# Editing a minibinder against an Activator of Hsp90 ATPase homolog 1-like protein

The starting design was a 69-residue, four-helix minibinder that lay with its second helix against the target, an Activator of Hsp90 ATPase homolog 1-like protein from Bacillales.

Starting design: QLLKLSKEEAELYLNLFRSGGIASIFERMKGSKKARNIIEAIVKAVEDHDLAKNDPETKKIYNGLKKLL

Target sequence: MHNNSEMKPIEKVVTLHVNKDKVWDAVATSEGIASWWMPNDFEAIPDKSFTLHAGEFGDSPCKVKEVAPKKHLSFDWGKDWEIMFKLEEIDSNTTEFTLIHSGWDDAKQTEFGQPHPVVQPFMNDGWDEIVKVSLPKYLEQL

Predicted complex (target, then binder):
Amino acid sequence: MHNNSEMKPIEKVVTLHVNKDKVWDAVATSEGIASWWMPNDFEAIPDKSFTLHAGEFGDSPCKVKEVAPKKHLSFDWGKDWEIMFKLEEIDSNTTEFTLIHSGWDDAKQTEFGQPHPVVQPFMNDGWDEIVKVSLPKYLEQL
Amino acid sequence: QLLKLSKEEAELYLNLFRSGGIASIFERMKGSKKARNIIEAIVKAVEDHDLAKNDPETKKIYNGLKKLL
């Protein structure tokens, strides 16, 4: 199906000098996600609902979609968005991590009425920091 | 250069922070110069325009933003 108002997903790719198992533990556990991204009660169980906690800024409802251990996982975030984490082993000590944030549409608004085109540039800049700085830093400190 | 926000501009930015998703992004970007400049400008505008005086939601967001600085 085609949607003329559909916007491109945000996609961030980083090469991590860490084996695939360690990357999976960082991106598919509540403790890991809380360390490089946001406090949560995530569990890697398909169809399970969870919450992202932004403190004074409130909570976001989520629902786990696909879980393929050590390969990828995805979850719905709010009413329109989907997040996908993908791992590709480059060698035994190097993993490529890809984050995809989809569900952008220039005819849609967030739950608080902000148009998606207004929000996406801020989210794009934030994912750069989270994926390319925070996640590698967390893994390096392990 | 410090940003100076009109009352209307500050209210637009405050509405962005009502979404926890956007707030989580700014929390992780707090070390970036761009993010700090925006947060500082919003905080100053809330103070200059007295936006939190009778608005508990704005006060909550304002307090949260100050913690990021």

On binder helix 2, Ile25 sat against target Met123, Gly126 and Trp127, while Arg28 hydrogen-bonded to the target backbone at Ser35 and Trp37. Helix 1 leaned on target Phe57, Phe112, Gln114 and Phe122, and helix 4 on Glu56 and Phe57. All structures and effects described here were computed, not measured.

## Round 1: Lys34→Tyr and Gly64→Arg

As a result of Lys34→Tyr and Gly64→Arg, predicted affinity decreased. Lys34, on binder helix 3, had formed a salt bridge with target Asp125, which tyrosine cannot replace. The variant could not be placed reliably, so neither edit's share of the loss was clear.

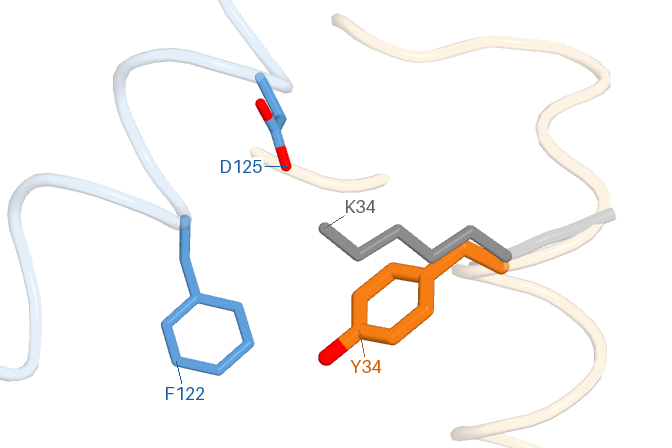
Lys34→Tyr overlaid on the earlier pose near target Phe122 and Asp125, with the old side chain gray, the new one orange and target residues blue. Here and below, any dashes link polar atoms that lie close in one sampled model; a bond that most other predictions lack is treated as absent in the text.

## Round 2: Ile25→Met

The Ile25→Met form was predicted to perform on a par with the working design and was not kept. The longer, flexible methionine retained target Met123, Gly126 and Trp127 and reached Ile130, but binder Ile61 lost target Phe57.

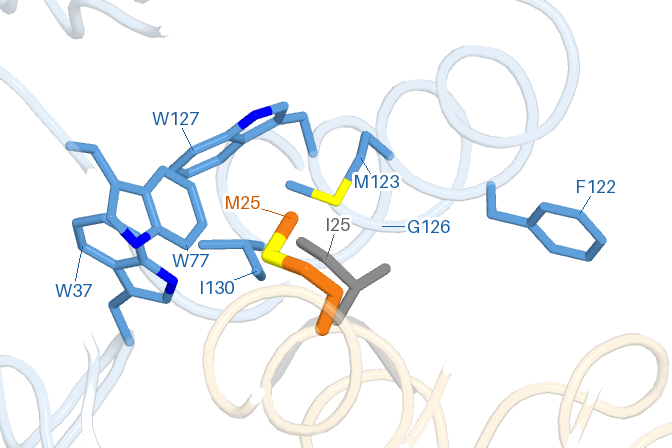
Ile25→Met among target Met123, Gly126, Trp127 and Ile130.

## Round 3: Gly64→Trp

In the model, the Gly64→Trp variant engaged the target about as strongly as the working design did, and it was set aside. The new ring on helix 4 rested on target Phe57, but binder Phe17 and Leu65 left that residue, suggesting an exchange of contacts with little net gain.

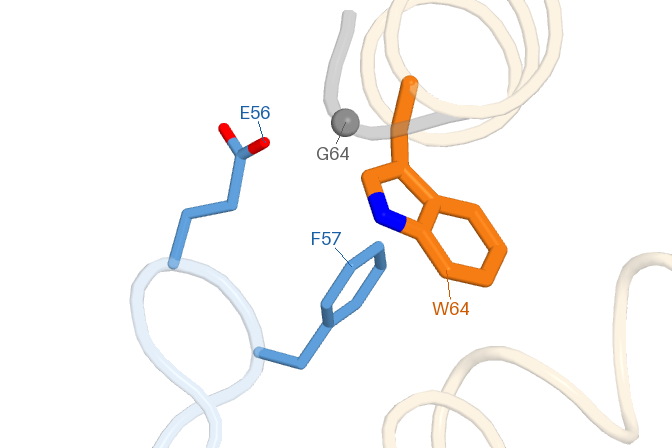
Gly64→Trp beside target Glu56 and Phe57.

## Round 4: Ala23→Asp, Phe26→Arg and Arg28→Met

Together, Ala23→Asp, Phe26→Arg and Arg28→Met weakened predicted binding. No dependable pose emerged. The edits put charges where helix 2 had met target Phe57 and Phe122 and removed arginine's hydrogen-bonding group, and any of these might have hurt.

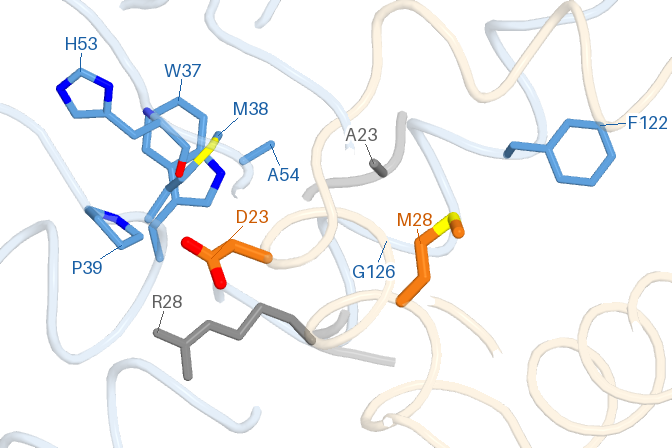
Arg28→Met and Ala23→Asp overlaid on the earlier pose near target Trp37, Met38 and Ala54.

## Round 5: Asn15→Asp, Phe17→Tyr and Ile25→Val

For Asn15→Asp, Phe17→Tyr and Ile25→Val, the predicted call was reduced binding. Binder Phe17 had touched target Phe57, and valine would offer less bulk against target Met123 and Trp127. With the variant's placement uncertain, the cause stayed unresolved.

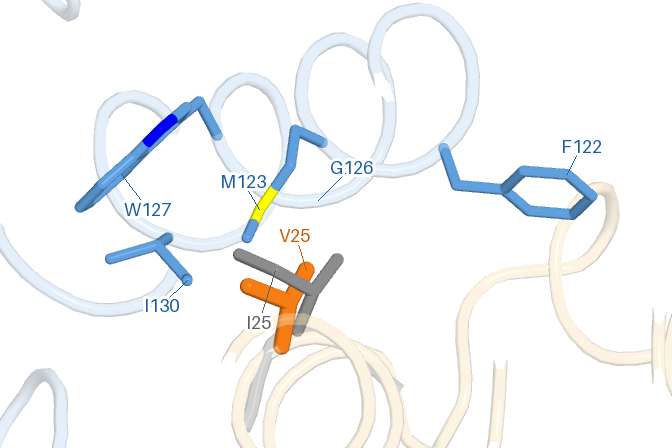
Ile25→Val near target Met123, Gly126 and Trp127.

## Round 6: Phe26→Trp

With Phe26→Trp introduced, computed affinity held steady, and the edit was dropped. Either aromatic ring lay against target Phe122, so the larger one apparently added little.

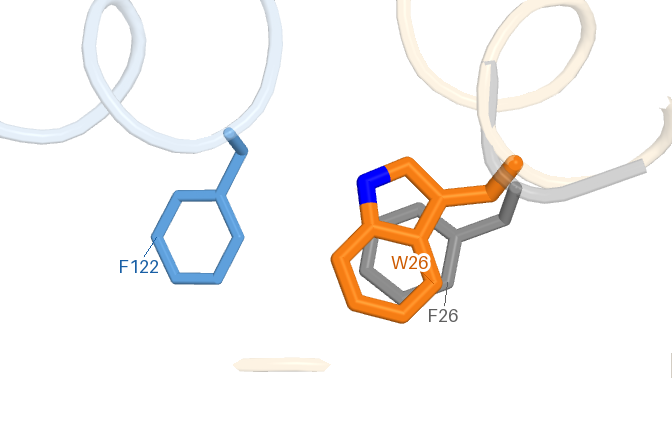
Phe26→Trp beside target Phe122.

## Round 7: Gly20→Pro, Gly21→Gln and Ser32→Lys

Following Gly20→Pro, Gly21→Gln and Ser32→Lys, predicted affinity increased greatly, and this became the working design. The two glycines at the start of helix 2 had only grazed the target. Pro20 now nestled against target Phe57, Gly58, Asp59 and Phe112, while Gln21 lay against target Trp77 and Trp81 and hydrogen-bonded to the Trp77 backbone. In the following loop, Lys32 formed a salt bridge with target Glu129, where serine had made no lasting contact.

Proline suits the first turn of a helix and may have stiffened it while filling space. All three edits added contacts, however, and none was tested alone.

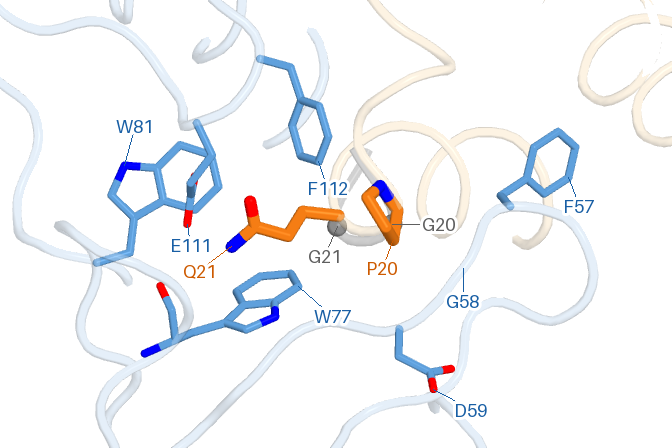
Gly20→Pro and Gly21→Gln with target Phe57, Asp59, Trp77, Trp81 and Phe112.

## Round 8: Arg28→Lys and Leu65→Lys

The form with Arg28→Lys and Leu65→Lys was predicted to perform worse than the working design. Lys28 still hydrogen-bonded to the target backbone, but Lys65 scarcely reached target Phe57, where leucine had packed. Losing that hydrophobic contact was a plausible cost, though the edits were not separated.

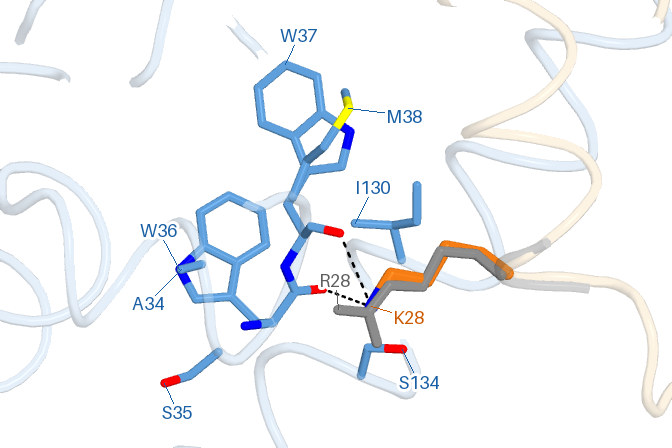
Arg28→Lys near target Ser35, Trp36, Trp37 and Ile130.

## Round 9: Tyr13→Gln

The Tyr13→Gln variant was modelled to engage the target as strongly as the working design did, and was not retained. By this stage Tyr13, on binder helix 1, had no persistent target contact, and glutamine made none either.

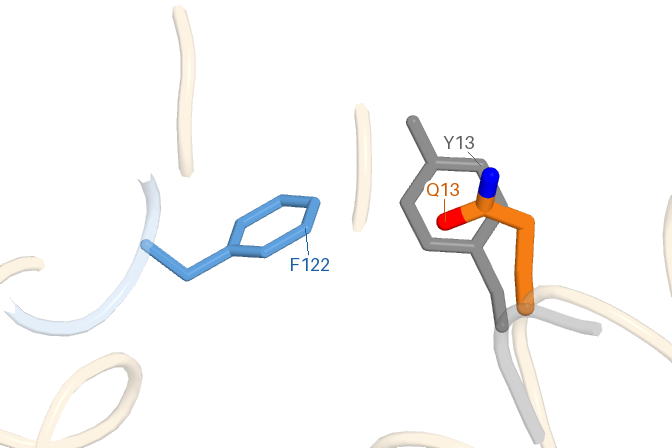
Tyr13→Gln near target Phe122.

## Round 10: Met29→Arg and Lys67→Tyr

Met29→Arg with Lys67→Tyr weakened computed binding. Arg29 kept target Glu129 but gave up methionine's packing against Asp125 and Gly126. On helix 4, Tyr67 lost lysine's salt bridge to target Glu56. Either loss could have mattered.

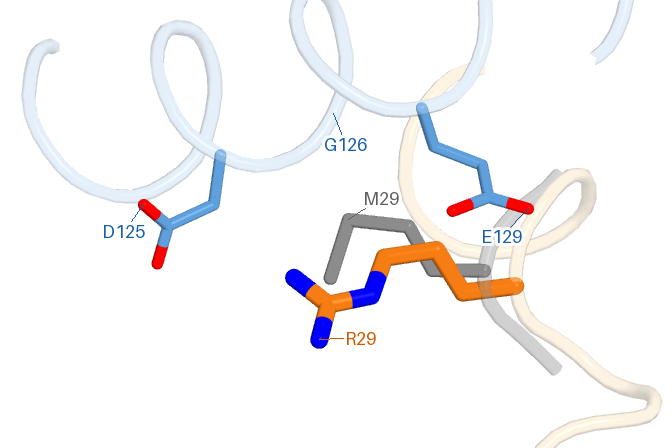
Met29→Arg beside target Asp125, Gly126 and Glu129.

## Round 11: Arg18→Tyr

The prediction for Arg18→Tyr was essentially unchanged binding, so arginine stayed. Both side chains lay against target Phe112 from helix 1, suggesting that this contact did not need a charge.

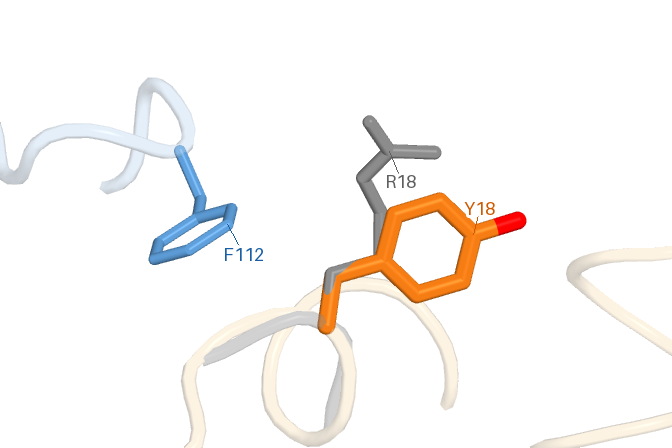
Arg18→Tyr beside target Phe112.

## Round 12: Ile25→Met and Glu27→Lys

With Ile25→Met and Glu27→Lys introduced, predicted affinity rose, and both were carried forward. Met25 kept target Met123 and Gly126 and added Trp77, Trp127 and Ile130. Lys27 lay along target Phe57 and hydrogen-bonded to the Ala54 backbone, whereas glutamate had found no steady partner.

Methionine alone had been neutral in round 2. That pointed toward lysine or the pairing, although the surrounding design had also changed since then.

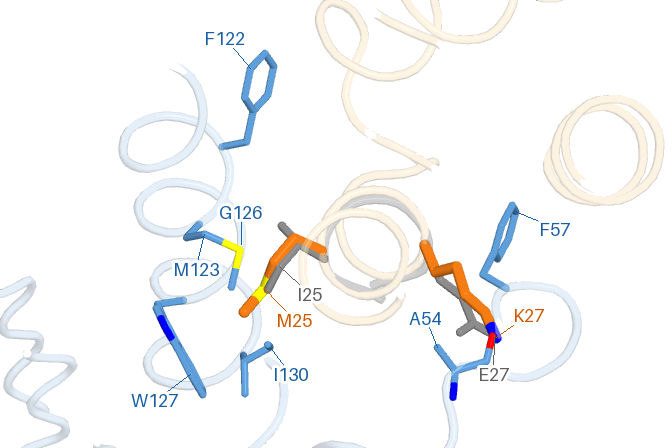
Ile25→Met and Glu27→Lys with target Ala54, Phe57, Met123, Trp127 and Ile130.

## Round 13: Pro20→His and Gln21→Met

As a result of Pro20→His and Gln21→Met, predicted affinity decreased sharply. The variant had no trustworthy pose. Histidine may have fitted poorly against target residues 57–59, and methionine lacks the amide with which glutamine could bond to target Trp77.

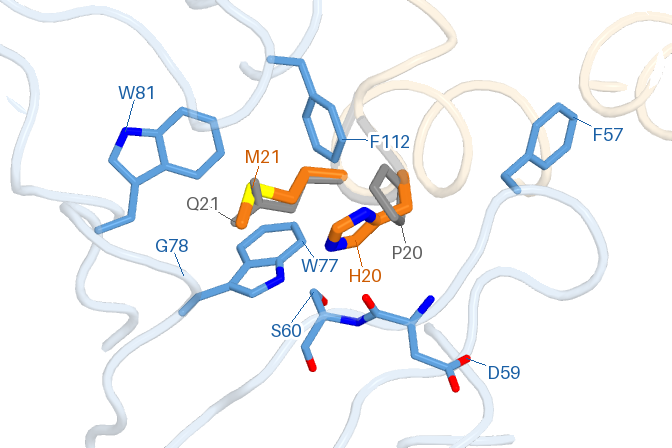
Pro20→His and Gln21→Met near target Phe57, Asp59, Trp77 and Trp81.

## Round 14: Pro20→Gly, Gln21→Pro and Arg28→Lys

The form carrying Pro20→Gly, Gln21→Pro and Arg28→Lys performed far worse than the working design in the prediction. Gly20 surrendered nearly all of proline's packing. Pro21 still touched target Trp77 and Trp81 but made no backbone hydrogen bond, and Lys28 lacked arginine's bond to target Ser134. The losses may have added up.

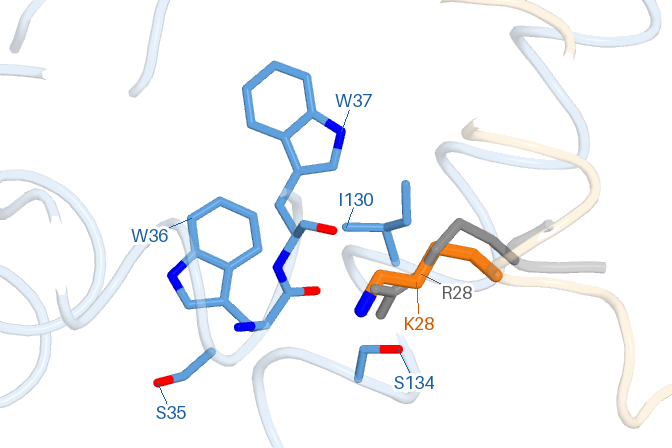
Arg28→Lys near target Trp36, Trp37, Ile130 and Ser134.

## Round 15: Leu16→Gln, Pro20→Ile and Ile22→Val

The Leu16→Gln, Pro20→Ile and Ile22→Val variant was predicted to engage the target far less strongly than the working design did. The edited residues kept most of their partners, so their contacts hardly explained so large a drop. Binder Gln21 did lose its bond to the target Trp77 backbone, perhaps because the start of helix 2 shifted.

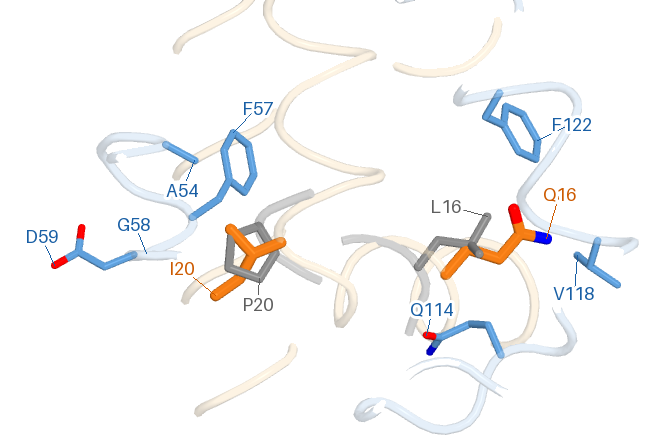
Pro20→Ile and Leu16→Gln with target Phe57, Asp59, Gln114 and Phe122.

## Round 16: Ile42→Thr

Ile42→Thr strengthened predicted binding and joined the working design. Neither residue at this helix 3 position held a contact with the target, and binder Phe17 lost target Phe57. The contacts did not explain the gain.

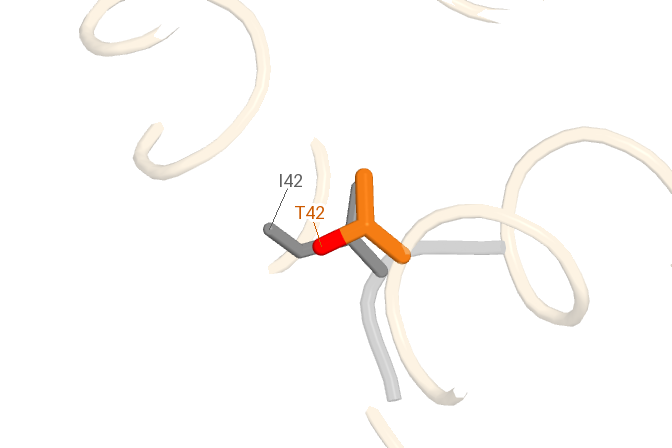
Ile42→Thr, with no target residue close enough to be drawn.

## Round 17: Ser19→Met

For Ser19→Met, the predicted call was reduced binding. From the loop before helix 2, methionine reached target Trp81, Thr110 and Val119 as well as Phe112, yet binder Gln21 lost its bond to the target Trp77 backbone. The added bulk may have displaced an interaction worth more than the new packing.

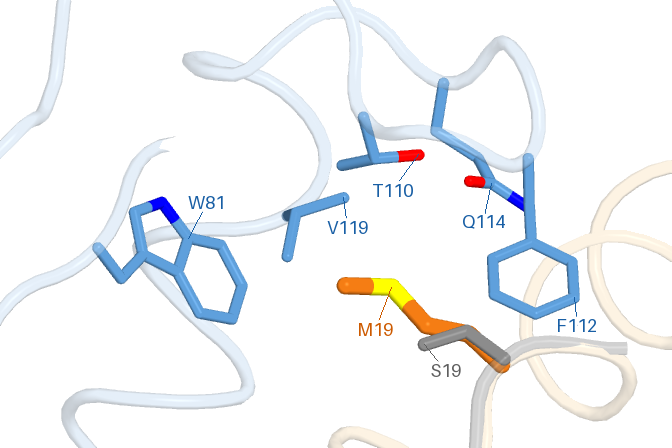
Ser19→Met among target Trp81, Thr110, Phe112 and Val119.

## Round 18: Ser19→Asn

With Ser19→Asn introduced, modelled affinity held steady, and serine stayed. Asparagine added a hydrogen bond to target Gln114 and spared the bond from binder Gln21 to target Trp77. Binder Pro20 came off target Phe57, possibly offsetting the gain.

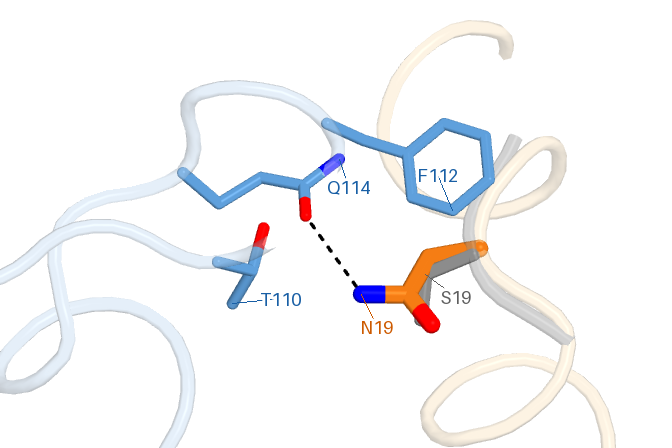
Ser19→Asn near target Thr110, Phe112 and Gln114.

## Round 19: Ser19→Asn and Lys60→Arg

After Ser19→Asn and Lys60→Arg, predicted affinity held, and neither edit was kept. Asn19 again bonded to target Gln114, and Arg60 on helix 4 bonded to the target Glu56 backbone. These gains may have been cancelled as binder Pro20 lost target Phe57 and binder Arg28 lost target Ser134.

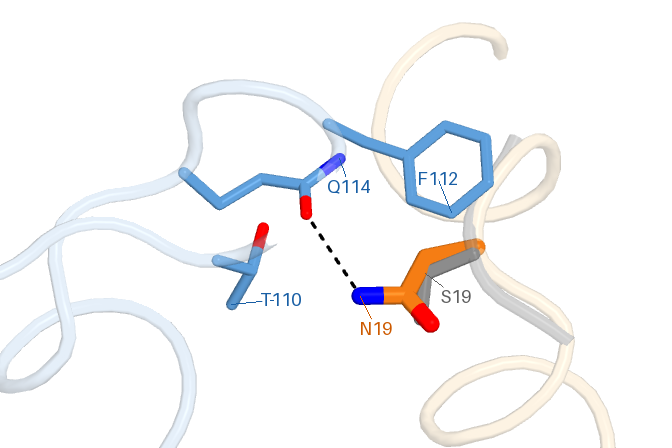
Ser19→Asn beside target Thr110, Phe112 and Gln114.

## The final design

The best design came from round 16 and was predicted to bind far better than the start. It carried Gly20→Pro, Gly21→Gln, Ile25→Met, Glu27→Lys, Ser32→Lys and Ile42→Thr, and its interface was modelled with confidence.

Final sequence: QLLKLSKEEAELYLNLFRSPQIASMFKRMKGKKKARNIIEATVKAVEDHDLAKNDPETKKIYNGLKKLL

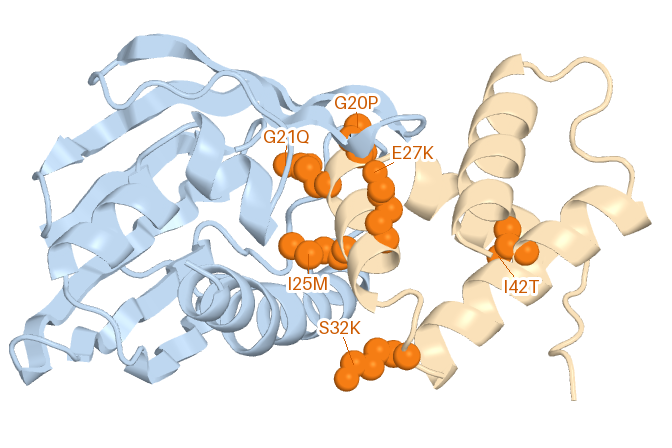
The whole final complex, with the target pale blue, the binder pale orange and side chains that differ from the start as orange spheres.

## What this target wants from a binder

The predictions favored an interface carried by binder helix 2. At its start, they favored proline at 20 against target residues 57–59 and Phe112, together with glutamine at 21 bonded to the target Trp77 backbone. Further along, the best design had a flexible hydrophobic methionine at 25 among target Trp77, Met123, Trp127 and Ile130, an aromatic ring at 26 on target Phe122, and methionine at 29 over target Gly126. Long basic side chains, Lys27 and Arg28, combined packing with hydrogen bonds to the target backbone.

Around that helix, the favored design paired binder Lys32 and Lys67 with target Glu129 and Glu56, and covered target Phe57 with leucines at 65 and 68. Threonine at binder position 42 was favored without any steady target contact.

The predictions argued against replacing binder Pro20 or Gln21, or crowding them with a long side chain at 19. Combinations that removed binder Arg28 or put charges at the hydrophobic contact positions 23, 26, 29 and 65 also fared worse, though those edits were never isolated. Extra contacts alone were a poor guide to predicted binding, because they often came at the expense of existing ones.